Designing a minibinder against ribosomal protein uS5

The surface this binder covers lies where beta strands meet a helix, forming a hydrophobic patch rimmed by charged side chains. It belongs to bacterial uS5, a protein of the small ribosomal subunit.

Target sequence: MIEQKDETKLEERILTIKRVTKKTTGGNYVTFSALVVVGNGRGSVGIGLGRGLEVPQAIRKAVTQAKKHMLDVPIYKSTIPHEVKLKYKAGFVLLRPAPEGTGLKIGSVARVIFDLAGIHNASGKIIGSRNQTVNTYLIMEALKSLKARSLPVEEKKDK

Starting binder, a helical design of 65 residues: MSEEEEKKYEKSFLKSILEFLGIDPEDSDEKILRRAAEYYKKSDDPEVGKQFEKAIKKLLELRNQ

In silico complex, binder last:
Amino acid sequence: MIEQKDETKLEERILTIKRVTKKTTGGNYVTFSALVVVGNGRGSVGIGLGRGLEVPQAIRKAVTQAKKHMLDVPIYKSTIPHEVKLKYKAGFVLLRPAPEGTGLKIGSVARVIFDLAGIHNASGKIIGSRNQTVNTYLIMEALKSLKARSLPVEEKKDK
Amino acid sequence: MSEEEEKKYEKSFLKSILEFLGIDPEDSDEKILRRAAEYYKKSDDPEVGKQFEKAIKKLLELRNQ
Repeated sequence: MIEQKDETKLEERILTIKRVTKKTTGGNYVTFSALVVVGNGRGSVGIGLGRGLEVPQAIRKAVTQAKKHMLDVPIYKSTIPHEVKLKYKAGFVLLRPAPEGTGLKIGSVARVIFDLAGIHNASGKIIGSRNQTVNTYLIMEALKSLKARSLPVEEKKDK
Repeated sequence: MSEEEEKKYEKSFLKSILEFLGIDPEDSDEKILRRAAEYYKKSDDPEVGKQFEKAIKKLLELRNQ
């Protein structure tokens, strides 16, 4: 029996592409760095950073990395289960759940990550960093800290 | 390694690149290339823009085979 992973709708989005110039003894040397997010829209999301001599190469490496390190995010009613406040390096992130219909009220990097994770309602703010790569890692750390909500144990009457 | 598997990944890969650039993958090749060239002119780093244009040209050629 061949178990074929049903990668139904793993969507890939490119977050940033940067040119990186390295000095060598033989002259200047250019590589490209790609930051990519992948997700299934149902709580699974990953990021990857890849480098290559050409942009397509860097992106492919980033996608491969992202697929290897998928994070399962607890999602409740199309939002996150609780508020998160997190410092990471030079940045600070605040994420809050939001009711259905609110949409994503957060910066563009986080919007892409949340969309691919299947978070359709949330608000948040990133403070102290304008570096997209740092912000991406900061958001992933915040998502990693989320804990599944303890569901109300059915409506119990005193029995 | 299969050449057909590489072509399949390259077609999906073209779609990802075009979506990143805000280009409709269903547009004609001419429109896609024109929009890619416009991205290059607006890019903060023209070398990255050249890489996208080069990649798009190659991937469109593969799509038309």

Every structure and outcome here comes from computation, not from an experiment. Each variant is made from, and compared with, the best design so far, called the template. Mutations always refer to the binder.

1. Is F20Y+F52Y a help, a hindrance, or neither for binding? Binder F20 rests on target I14 and I17, and binder F52 on target I17 and V55. A hindrance, the prediction says. The variant cannot be placed reliably, but the added hydroxyls may be costly to bury among hydrophobic side chains.

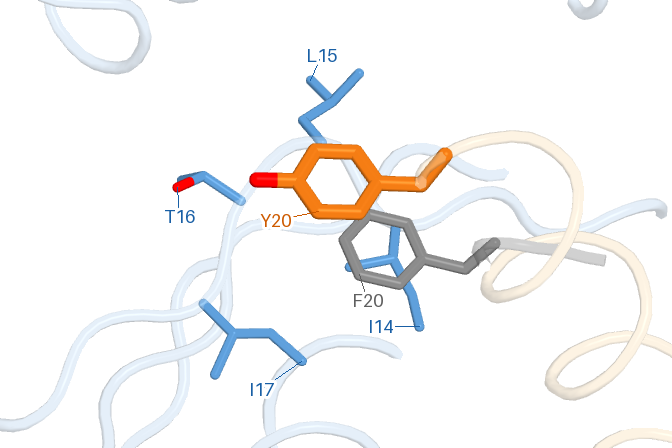
F20Y beside target I14, L15, T16 and I17, with the old side chain gray, the new one orange and target residues blue. Dashes in these pictures mark polar contacts in a single prediction; the text counts only contacts that most of the models share.

2. Is E6N+A55G an improvement or a regression? Binder E6 has no steady partner, while A55 sits against target P56. A predicted regression, with no dependable bound structure. Glycine removes the contacting methyl group and may loosen the third helix, though E6N could also contribute.

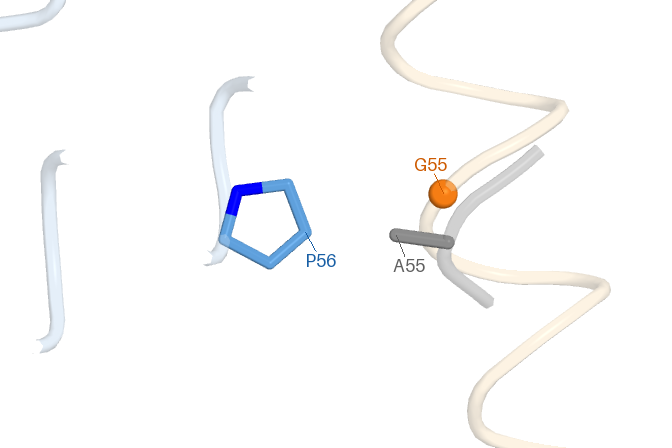
A55G beside target P56.

3. Would dropping F20V+E47H mean missing a better binder? Binder F20 covers target I14 and I17, and E47 leans on target R19. No, predicted binding declines. The binder's placement becomes uncertain; valine may be too short to cover the strand, and histidine gives up a negative charge beside arginine.

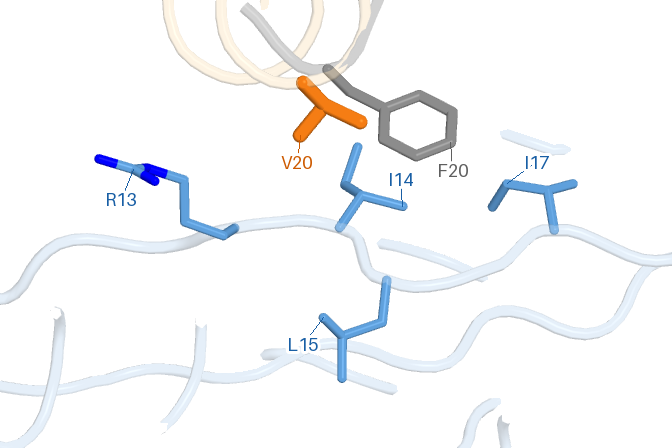
F20V beside target R13, I14, L15 and I17.

4. What is your verdict on F20L+Q51V+F52Y? Both phenylalanines touch target I17, while binder Q51 meets target F32, E54 and V55 and hydrogen-bonds to the V55 backbone. It is modelled as a hindrance. No clear arrangement emerges, but valine's side chain cannot make that hydrogen bond, which is one plausible cost.

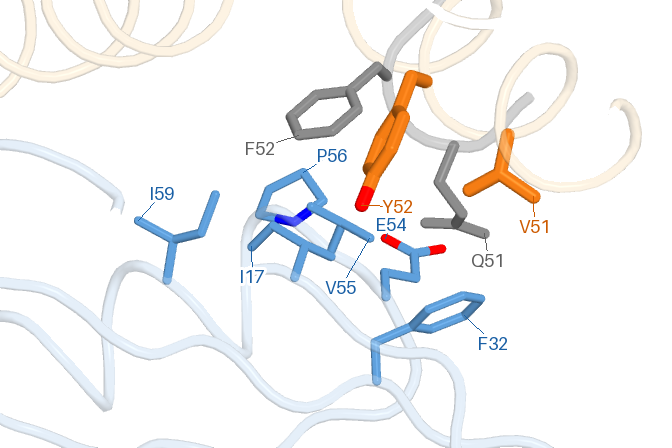
F52Y and Q51V among target I17, F32, E54 and V55.

5. Does E10V+D29E improve on the template or fall behind it? Binder E10 only grazes target R60, and D29, in the second helix, has no lasting contact. Neither; it is predicted to perform on par. The new residues make no steady contacts, suggesting that these positions matter little to the interface. The template stays.

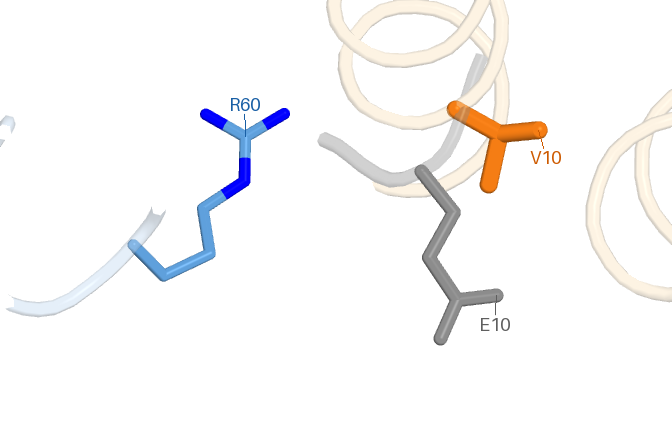
E10V beside target R60.

6. If S16E+K54R leaves the panel, is a better binder lost? Binder S16 brushes target E12 and I14, and K54 brushes target E54. No, binding is expected to weaken. The bound geometry is unresolved, although a glutamate at position 16 might be repelled by target E12.

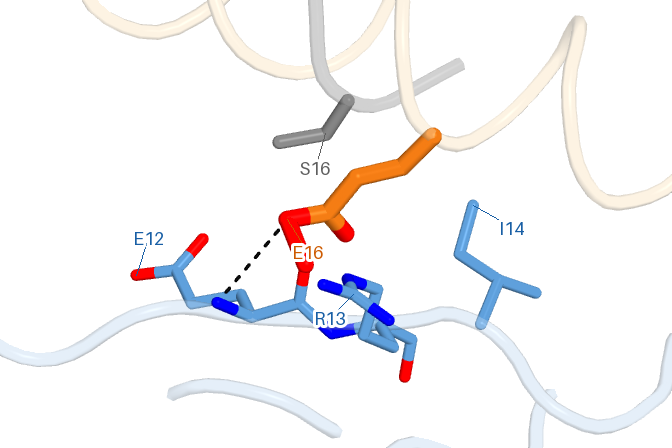
S16E beside target E12, R13 and I14.

7. Does S12R+F13L help, hinder, or do neither? In the first helix, binder S12 has no steady partner, while F13 lies across target P56, I59 and R60. It helps greatly in the prediction and becomes the template. Binder R12 forms a salt bridge with target E12, despite the positive target K67 nearby, and L13 keeps the I59 contact. Binder S16, I17 and F20 also gain packing against target I14, I59 and T16, respectively. The charge pair and smaller side chain may together seat the helix better, but neither mutation is tested alone.

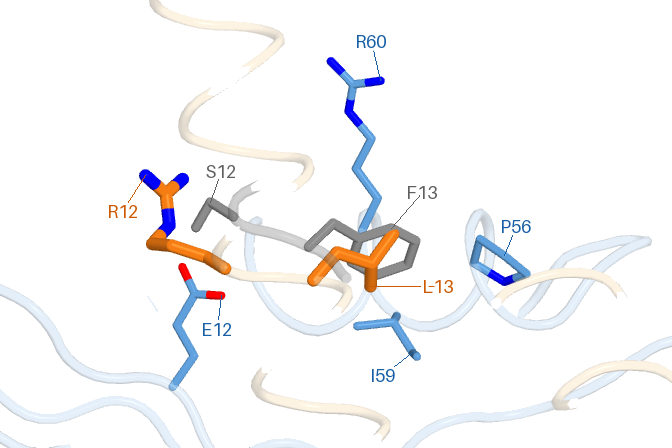
F13L and S12R with target E12, P56, I59 and R60.

8. Is R12N+D45W+Q51Y a step forward or back? Binder R12 pairs with target E12, D45 in a loop pairs with target R19, and Q51 bonds to the target V55 backbone. A long step back in predicted binding. No trustworthy complex results, plausibly because both salt bridges lose a charged partner and two bulky rings need room.

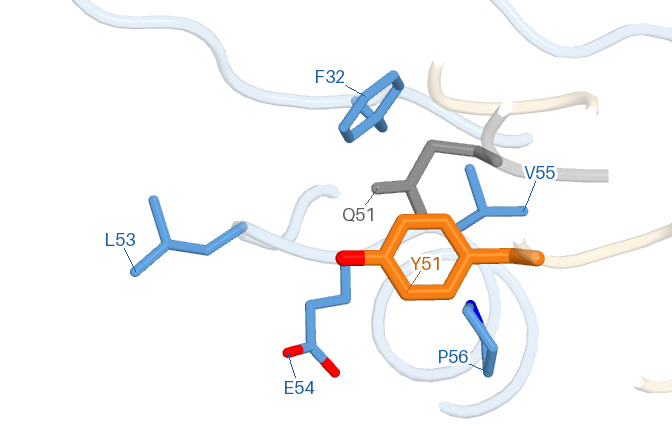
Q51Y among target F32, E54, V55 and P56.

9. Would skipping S16M+D45N+Q51F overlook a better binder? Binder S16 touches target I14, D45 pairs with target R19, and Q51 bonds to the target V55 backbone. No, computed binding falls sharply. M16 spreads across target E12, R13, I14, I59 and V63, but N45 loses hold of R19 and F51 retains only target F32. Binder V48 also leaves F32, and binder K54 loses a salt bridge to target E54. The added packing apparently cannot replace what is lost.

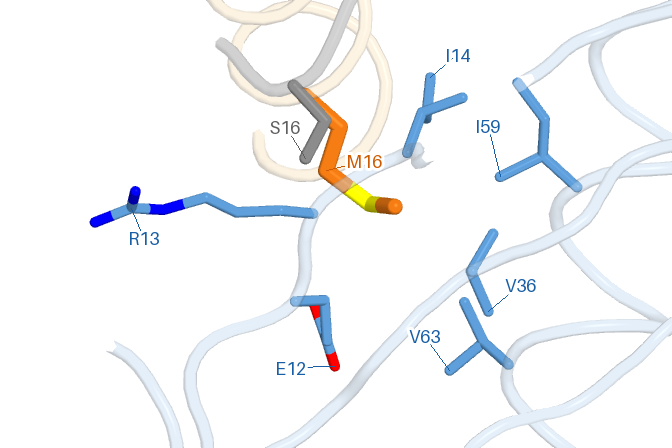
S16M among target E12, R13, I14, I59 and V63.

10. How would you call F20V+Q51A: help, hindrance, or neither? Binder F20 now lies on target I14 and T16, and Q51 against target F32, E54 and V55. A severe hindrance, as modelled. The binder finds no convincing position, perhaps because shortening both side chains sacrifices strand coverage and the hydrogen bond to the backbone.

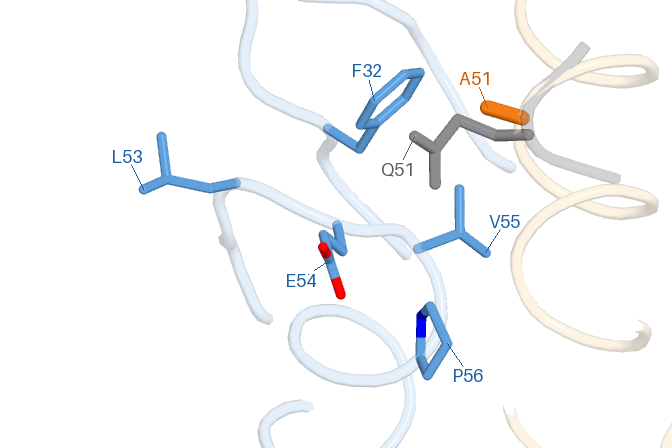
Q51A among target F32, E54, V55 and P56.

11. For binding, is E4H+F20L+F52Y a gain or a loss? Binder E4 has no regular contact, F20 meets target I14 and T16, and F52 meets target I17 and V55. A large predicted loss. Without a reliable structure the cause is uncertain, though leucine may cover the strand poorly, or tyrosine may bury an unpaired hydroxyl.

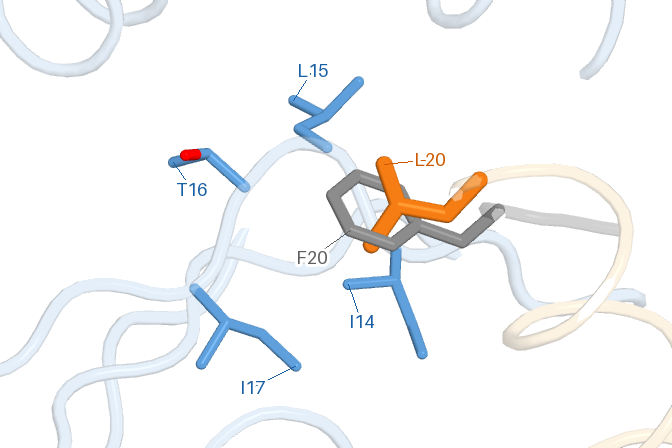
F20L beside target I14, L15, T16 and I17.

12. Would discarding Y9V+V48Y+A55I cost us a better binder? Binder Y9 rests on target R60, V48 nestles among target I17, R19 and F32, and A55 touches target P56. No, expected binding is far weaker. The new contacts cannot be read with confidence, but larger residues at 48 and 55 may crowd the third helix off the surface.

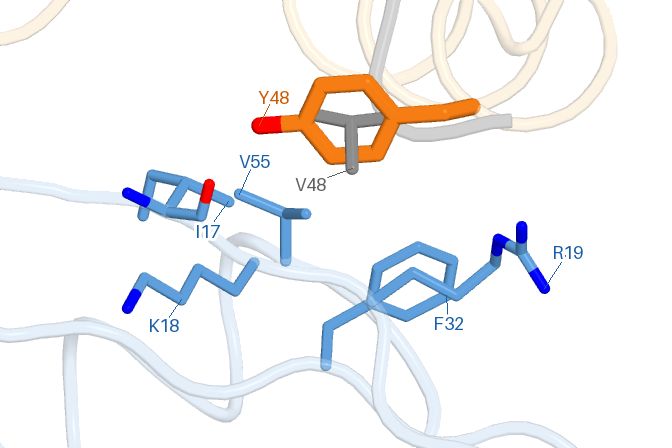
V48Y among target I17, K18, R19, F32 and V55.

13. Is S16N+Q51N+F52I helpful, harmful, or neutral? Binder S16 touches target I14, Q51 bonds to the target V55 backbone, and F52 contacts target I17 and V55. Helpful, by prediction, and it becomes the template. N16 keeps I14 and adds a hydrogen bond to target E12. N51 preserves the backbone bond and adds one to target E54, while I52 retains both hydrophobic partners. The new hydrogen bonds may explain the gain, although the three mutations cannot be separated.

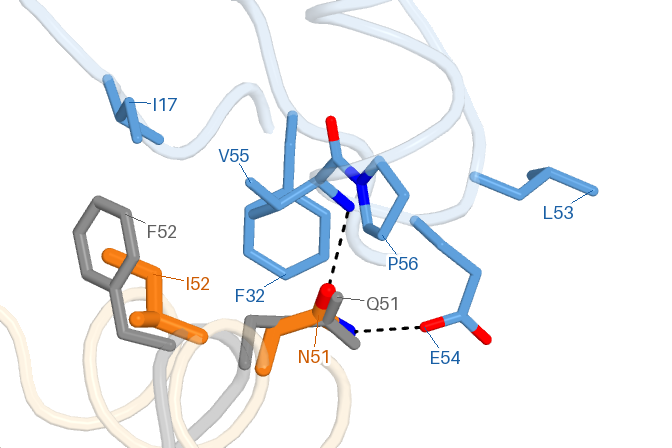
Q51N and F52I among target I17, F32, E54 and V55.

14. Is Y9F+E47A an advance or a setback? Binder Y9 lies against target R60 and hydrogen-bonds to its backbone, while E47 leans on target R19. Neither; modelled binding is about the same, and the template stays. F9 still rests on R60, and A47 only skims target R19 and F32. The hydroxyl and the glutamate both seem dispensable here.

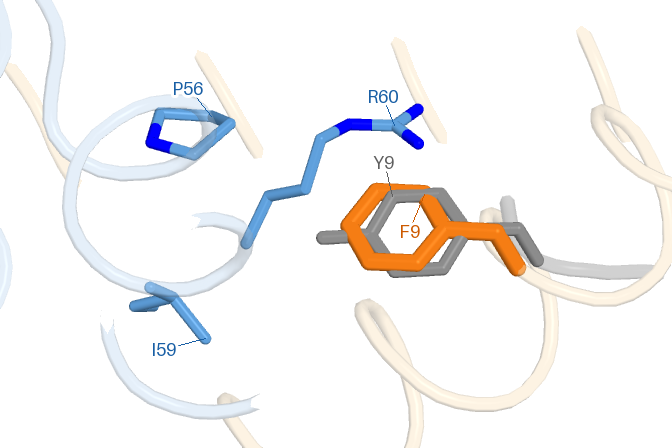
Y9F beside target P56, I59 and R60.

15. Would leaving out F20Y+E47Y+A55F mean passing over a better binder? Binder F20 covers target I14, T16 and I17, E47 touches target R19, and A55 touches target P56. No, predicted binding drops steeply. Yet Y20 adds target L15 and a hydrogen bond to the target I17 backbone, Y47 reaches target V30, and F55 reaches target E54. Binder R12 is also no longer near target K67. These contacts do not explain the decline.

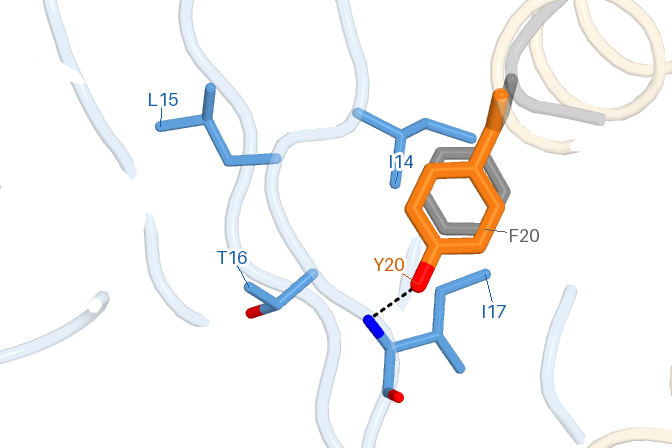
F20Y with target I14, L15, T16 and I17.

16. What do you make of L13F+N16D+F20R: help, hindrance, or neither? Binder L13 touches target P56 and I59, N16 bonds to target E12, and F20 covers target I14, T16 and I17. A major hindrance in the prediction, with no settled binding position. Aspartate may repel E12, arginine brings charge onto a largely hydrophobic patch, and phenylalanine may crowd the interface.

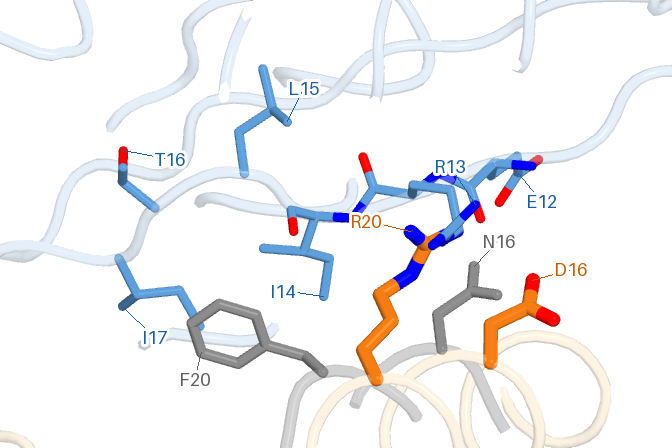
F20R and N16D beside target E12, I14, T16 and I17.

The best design is variant 13, which carries S12R+F13L+S16N+Q51N+F52I. It is predicted to bind far better than the start, with a confidently modelled interface.

Final sequence: MSEEEEKKYEKRLLKNILEFLGIDPEDSDEKILRRAAEYYKKSDDPEVGKNIEKAIKKLLELRNQ

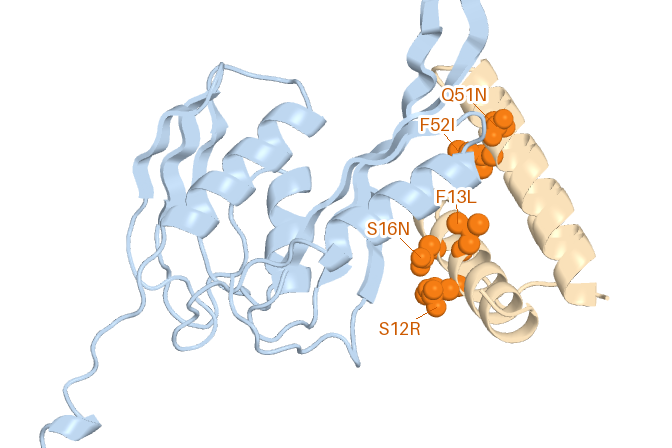
The final complex, with the target pale blue, the binder pale orange and side chains that differ from the start as orange spheres.

The predictions favor a hydrophobic center supplied by the binder's first and third helices: leucine at 13 against target P56 and I59, phenylalanine at 20 over target I14, T16 and I17, and isoleucine at 52 against target I17 and V55. Compact residues complete it, with valine at 48 beside target F32 and alanine at 55 against target P56.

Around that center, they favor matched polar partners: arginine at 12 and asparagine at 16 for target E12, aspartate at 45 for target R19, and an amide at 51 for the target V55 backbone. Binder E6 and K54 add salt bridges to target R60 and E54, and either tyrosine or phenylalanine serves at 9.

They disfavor variants that replace F20, put an acid at 16 or tyrosine at 52, remove the charge at 45 or the amide at 51, or add bulk at 48 and 55. Because those mutations all come with others, each warning is an inference.